# Mutating a minibinder against a DUF736 domain-containing protein

The target is a DUF736 domain-containing protein, or one domain of it: MPAIGYVTRDGNGFKGQLKTLSIRTDIEIIPNTGKSGDTQPDYRVSAAGVEVGAGWIRRGEMSGKDYVSLSLAAPEFGPRRLYANLGRAAGQDDDHAFAIIWNPAD

The starting minibinder: SEAEERIRRVLEEGDRLVDEQIAKLRRRAPRLSPEEVRRLANEAHFEIVQLLKDALGRISPDKARVQAIVARRATGWWRRFARARAEILALLR

All structures and outcomes here are computed predictions, not laboratory measurements.

1. The binder's Asp54, on helix 2, forms a salt bridge with the target's Arg88. What happens when D54S removes its charge? Prediction: affinity stays about the same. Ser54 only grazes Arg88, which suggests that this bridge adds little, as is common when water competes for both charges. The starting design remains the running best.

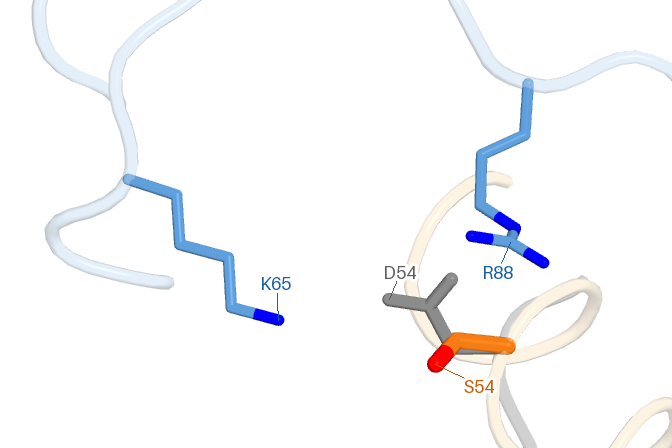
D54S beside target Lys65 and Arg88, with the old side chain in gray, the new one in orange and target residues in blue. Here and below, any dashes link polar atoms that lie close in one sampled model; some don't hold up in repeat predictions, and the text doesn't count them.

2. Binder Phe46, on helix 2, lies against target Tyr67, Asn85, Leu86, Gly87 and Ile101, while binder Gln67, on helix 3, touches target Ala90. How does a mutant with F46L and Q67V fare? Prediction: it is expected to bind far worse, and neither mutation is kept. No reliable bound arrangement emerges, so there are no new contacts to read. Leucine may be too small to cover the strand surface under the aromatic ring, although Q67V could share the blame.

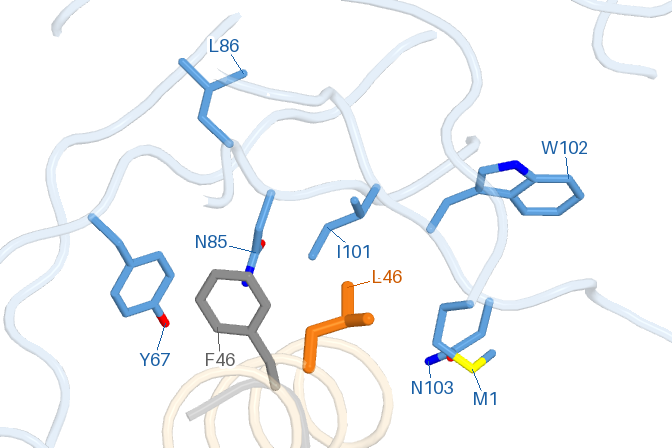
F46L with target Met1, Tyr67, Asn85, Leu86, Ile101, Trp102 and Asn103.

3. Ala44, on the binder's helix 2, has no lasting contact with the target. What does the much larger side chain of A44Y do? Prediction: affinity is essentially unchanged, so alanine stays. Tyr44 rests against target Glu61 and hydrogen-bonds to it, but binder Arg38 leaves target Ala105, and binder Asn42 loses its hydrogen bond to the backbone of target Pro104. Gains and losses may cancel.

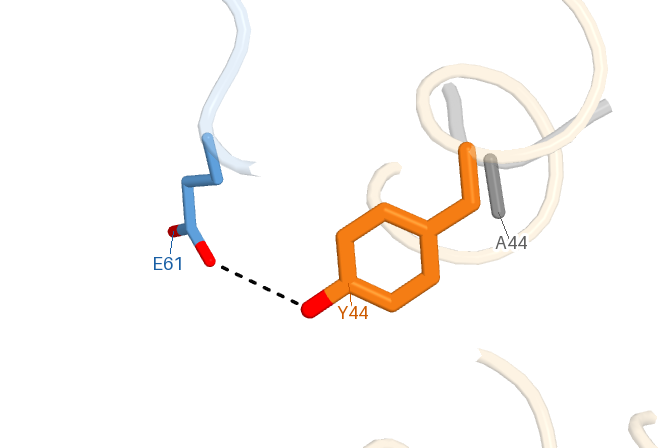
A44Y beside target Glu61.

4. Binder Arg39, on helix 2, makes no steady contact, and binder Gln67 touches target Ala90. What follows from R39D with Q67R? Prediction: affinity rises, and this mutant becomes the running best. Asp39 also lacks a steady partner, Arg67 still touches Ala90, and binder Asn42 stops leaning on target Asn103, so the contacts do not explain the gain. A better match of charges at a distance is possible, from either mutation or both.

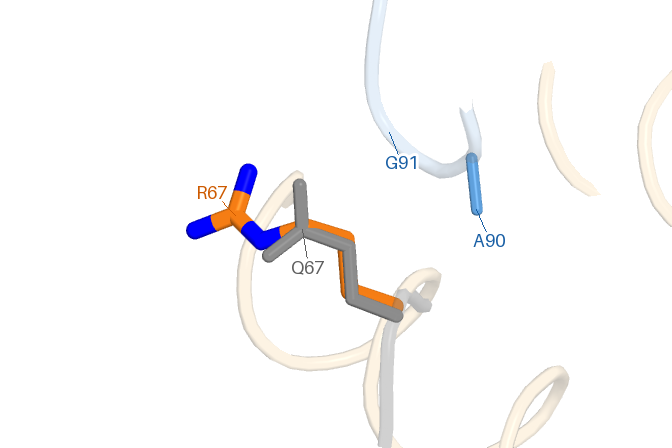
Q67R beside target Ala90 and Gly91.

5. Binder Arg67 now sits against target Ala90. What if R67E reverses its charge? Prediction: the mutant is expected to bind worse, so arginine stays. Glu67 keeps the Ala90 contact, but binder Leu51, Lys53 and Val66 lose their packing against target Met62, Arg88 and Gly91, respectively. The target loop bearing Ala90 also carries Asp93, which may make a negative neighbour unwelcome.

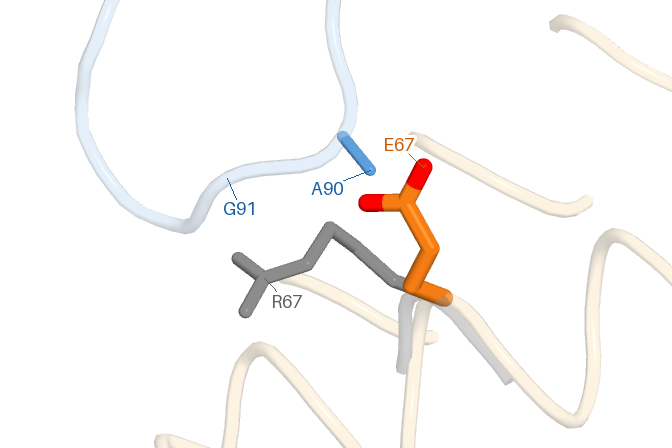
R67E beside target Ala90 and Gly91.

6. In the running best, binder Asp54 forms salt bridges with target Lys65 and Arg88. Does the extra carbon of D54E matter? Prediction: affinity hardly moves, and the running best is unchanged. Glu54 pairs with Lys65 alone. As with serine earlier, the bridge to Arg88 appears dispensable.

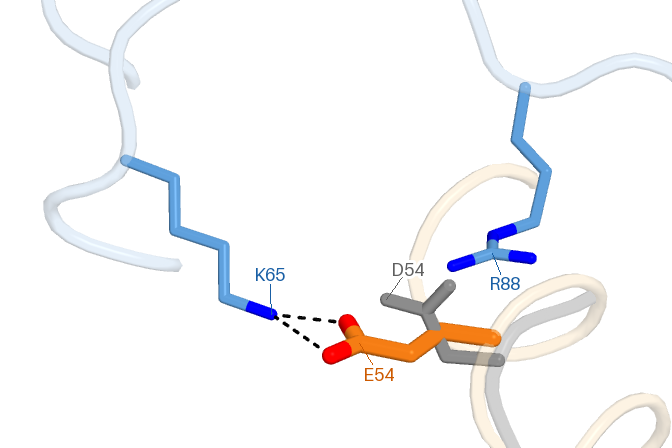
D54E with target Lys65 and Arg88.

7. Binder Lys53, on helix 2, lies along target Arg88 and Ala90 and hydrogen-bonds to the Arg88 backbone. What is the effect of K53G? Prediction: affinity falls, and the mutant is set aside. Gly53 has no side chain and holds no steady contact with the target. The missing interactions probably account for the drop, and glycine's flexibility may also loosen the helix.

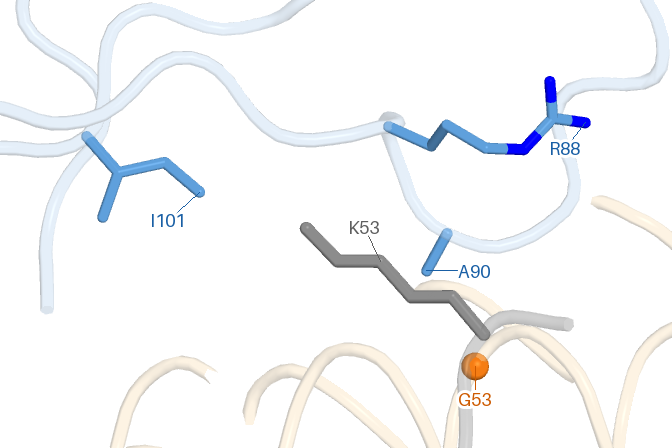
K53G with target Arg88, Ala90 and Ile101.

8. On the binder's helix 2, Arg38 touches target Ala105 and hydrogen-bonds to its backbone, Ile48 meets target Met62, and Gln50 lies over target Gly87. How do R38K, I48L and Q50M do together? Prediction: affinity falls sharply, and none is kept. Leu48 and Met50 retain their partners, but Lys38 only brushes target Ala105 and Asp106. Despite some new packing elsewhere, binder Arg28 and Glu43 lose polar links to target Glu61, as does binder Asn42 to target Pro104. Similar-sized replacements may thus unsettle distant contacts, though no single mutation can be blamed.

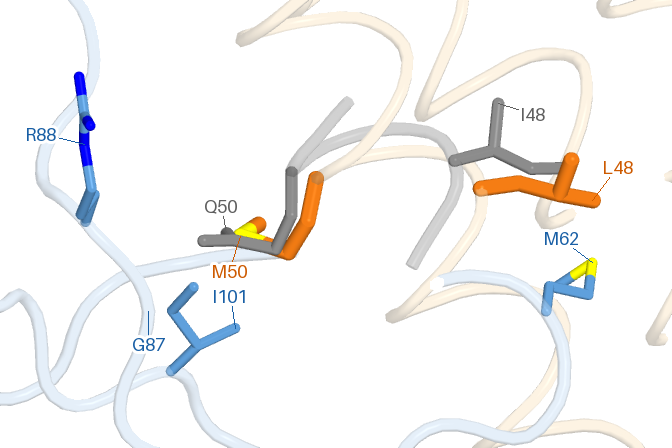
Q50M and I48L with target Met62, Gly87, Arg88 and Ile101.

9. Binder Leu51, on helix 2, touches target Met62, and binder Arg67 touches target Ala90. What comes of L51M with R67K? Prediction: this mutant is expected to bind about as well as the running best, which it does not replace. Met51 and Lys67 keep the same partners. Preserving a nonpolar side chain at 51 and a positive one at 67 seems sufficient here.

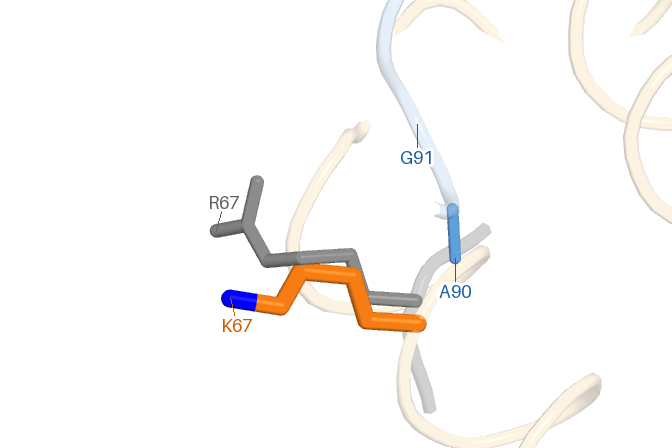
R67K beside target Ala90 and Gly91.

10. Binder Gln21, on helix 1, touches target Met62. On helix 3, binder Lys63 meets target Gly91 and pairs with target Asp93, while binder Trp78 rests on target Met1 and Pro104. Where do Q21Y, K63T and W78G lead? Prediction: the mutant is modelled to bind far worse and is dropped. Tyr21 still reaches Met62, but Thr63 only skims target Ala90 and Gly91, Gly78 has no steady contact, and binder Arg38 loses its hydrogen bond to target Ala105. Losing the salt bridge, the large ring or both is a plausible cause, but the mutations are not separated.

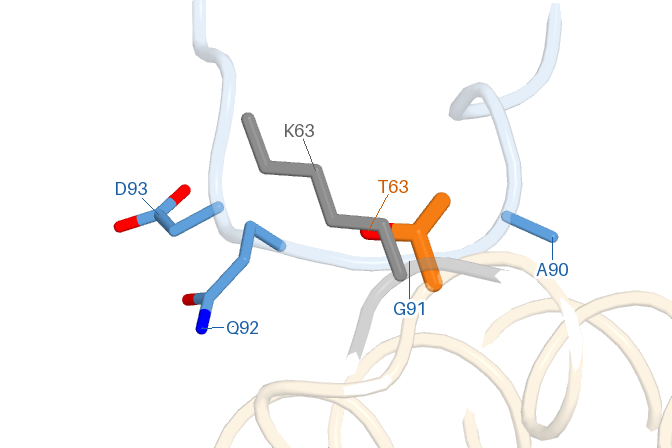
K63T with target Ala90, Gly91, Gln92 and Asp93.

11. Binder Asn42, on helix 2, hydrogen-bonds to target Asn103 and the backbone of target Pro104. Binder Lys53 contacts target Arg88 and Ala90, and binder Asp54 pairs with target Lys65 and Arg88. What happens when N42F joins K53G and D54E? Prediction: affinity rises, and all three pass into the running best. Phe42 spreads across target Met1, Ala84, Asn85, Ile101, Trp102 and Asn103. Gly53 has no steady partner, and Glu54 pairs with Lys65. Binder Asp39 and Glu43 gain salt bridges to target Arg58, while binder Arg28 and Arg38 let go of target Glu61 and Ala105. Because K53G alone is unfavorable and D54E alone neutral, N42F is the likely source of the gain, presumably by burying surface that asparagine cannot cover.

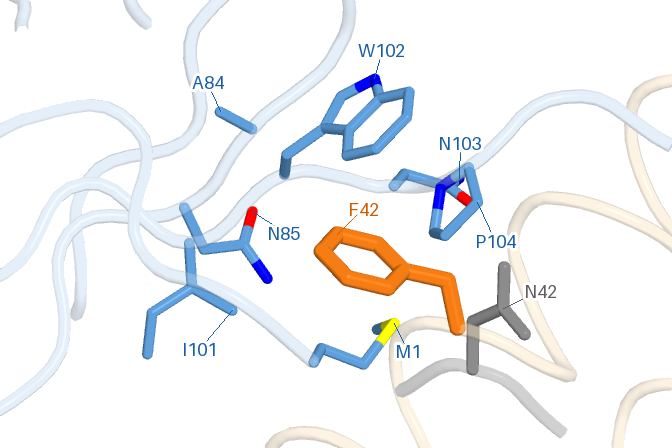
N42F with target Met1, Ala84, Asn85, Ile101, Trp102, Asn103 and Pro104.

12. Binder Gln50 lies over target Gly87 and hydrogen-bonds to the backbone of target Arg88. What does Q50V do? Prediction: affinity falls steeply, so glutamine stays. Val50 makes no steady contact, and binder Phe42 slips off target Ala84. Valine is probably too short to reach the target's backbone, and its side chain cannot hydrogen-bond. The earlier mutant containing Q50M also fares poorly, hinting that length alone may not suffice, although it carries other mutations.

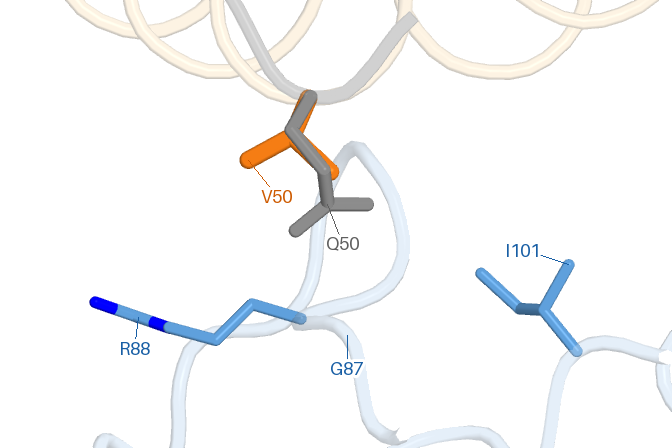
Q50V with target Gly87, Arg88 and Ile101.

13. Along the binder's helix 2, Glu35 grazes target Tyr83, Phe42 covers the patch around target Ile101, and Leu51 lightly touches target Met62 and Ser63. What about E35K, F42H and L51N together? Prediction: the mutant is expected to bind worse and is not kept. Lys35 and Asn51 have no steady contacts, and His42 merely brushes target Pro104. Binder Asp39 and Glu43 lose their bridges to target Arg58, as binder Glu43 and Arg28 turn to target Glu61. The smaller, more polar histidine ring seems a poor substitute for phenylalanine, though the other mutations may contribute.

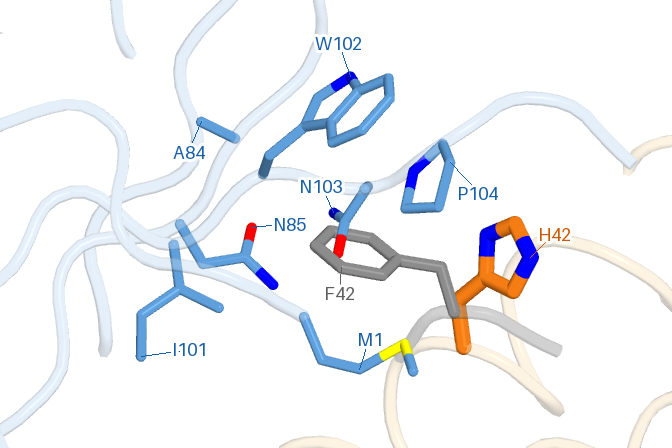
F42H with target Met1, Ala84, Asn85, Ile101, Trp102, Asn103 and Pro104.

14. Binder Glu43 pairs with target Arg58 and hydrogen-bonds to target Tyr67 and Asn85. Binder Phe46 covers the neighbouring target strands, and binder Lys63 touches target Gly91. How does the design respond to E43L, F46L and K63N? Prediction: affinity falls, leaving the running best in place. Leu43 lies against target Arg58, Gly60 and Tyr67, Leu46 reaches only target Ile101, and Asn63 loses steady contact. Binder Glu47 also gives up hydrogen bonds to the backbone of target Glu61 and Ser63. Reduced coverage at 46 would fit both mutants containing F46L, but neither isolates it.

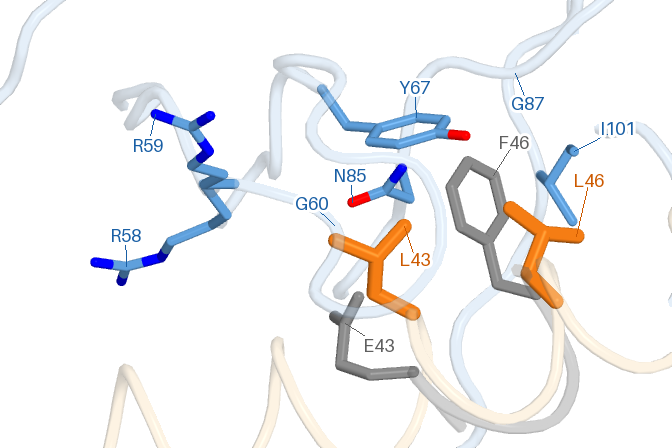
E43L and F46L with target Arg58, Gly60, Tyr67, Asn85, Gly87 and Ile101.

15. Binder Glu43 still holds its salt bridge to target Arg58 and hydrogen bonds to target Tyr67 and Asn85. What does the shorter, neutral side chain of E43N bring? Prediction: this mutant is modelled to bind better and becomes the running best. Asn43 keeps only the hydrogen bond to Asn85, so the contacts alone do not explain the rise. Perhaps a small amide costs less to strip of water than a carboxylate, while binder Asp39 still pairs with Arg58.

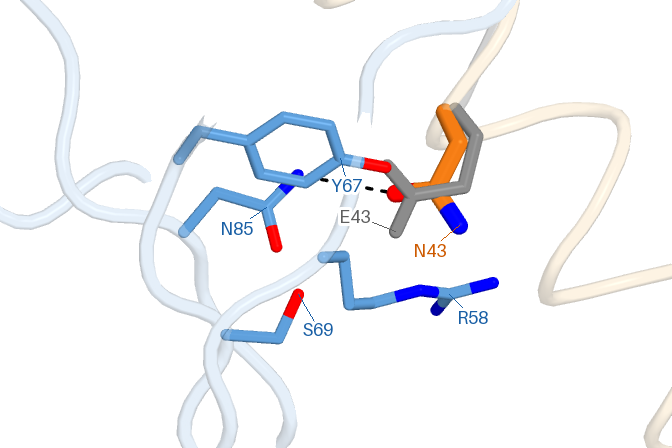
E43N with target Arg58, Tyr67, Ser69 and Asn85.

16. Binder Phe42 covers target Ala84, Asn85 and Ile101 through Asn103. Binder Glu47, also on helix 2, hydrogen-bonds to the backbone of target Glu61, Met62 and Ser63 and to the Ser63 side chain, while binder Ile48 touches Met62. What results from F42T, E47L and I48W? Prediction: affinity falls a long way, and none is carried forward. The mutant cannot be placed on the target with confidence, so any reason rests on chemistry alone. Threonine lacks the broad ring, leucine cannot accept the loop's hydrogen bonds, and tryptophan may crowd Met62.

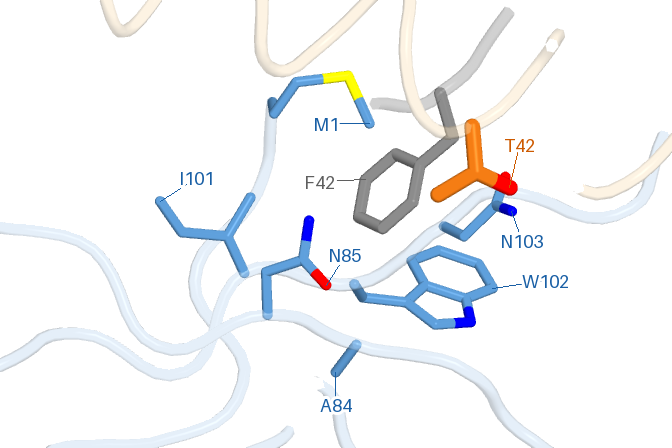
F42T, laid onto the earlier design's pose, with target Met1, Ala84, Asn85, Ile101, Trp102 and Asn103.

The best design overall carries R39D, N42F, E43N, K53G, D54E and Q67R. It has a confidently modelled interface and is predicted to bind far better than the starting design.

Its sequence: SEAEERIRRVLEEGDRLVDEQIAKLRRRAPRLSPEEVRDLAFNAHFEIVQLLGEALGRISPDKARVRAIVARRATGWWRRFARARAEILALLR

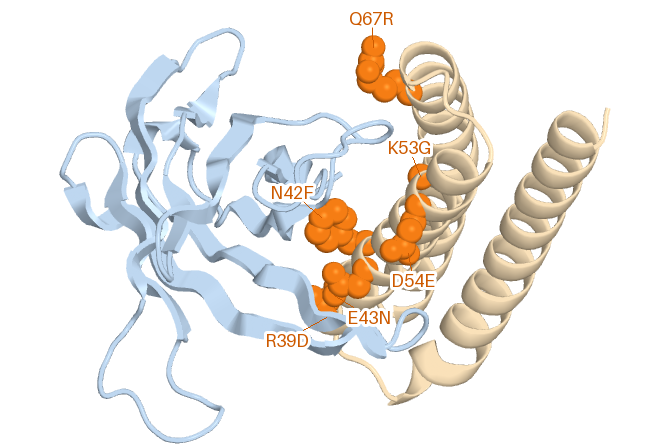
The whole final complex, with the target in pale blue, the binder in pale orange and side chains that differ from the start as orange spheres.

What, then, does this target want from a binder? The predictions favor a helix that lays phenylalanines at 42 and 46 over the target strands around Asn85 and Ile101, with a glutamine at 50 reaching the backbone of target Arg88. At binder position 43 they prefer asparagine to glutamate. Binder Glu47 grips the target loop from Glu61 to Ser63, and on helix 3, binder Lys63 pairs with target Asp93 and binder Trp78 covers target Met1 and Pro104, though these residues are only ever changed alongside others. A positive side chain appears to suit binder position 67, while position 54 is tolerant.

The predictions argue against valine at binder position 50, a negative charge at 67, and glycine at 53 on its own, even though the final design inherits it. With less certainty, they also disfavor trading the aromatic rings at 42, 46 and 78 for smaller side chains, or Glu47 for a nonpolar one.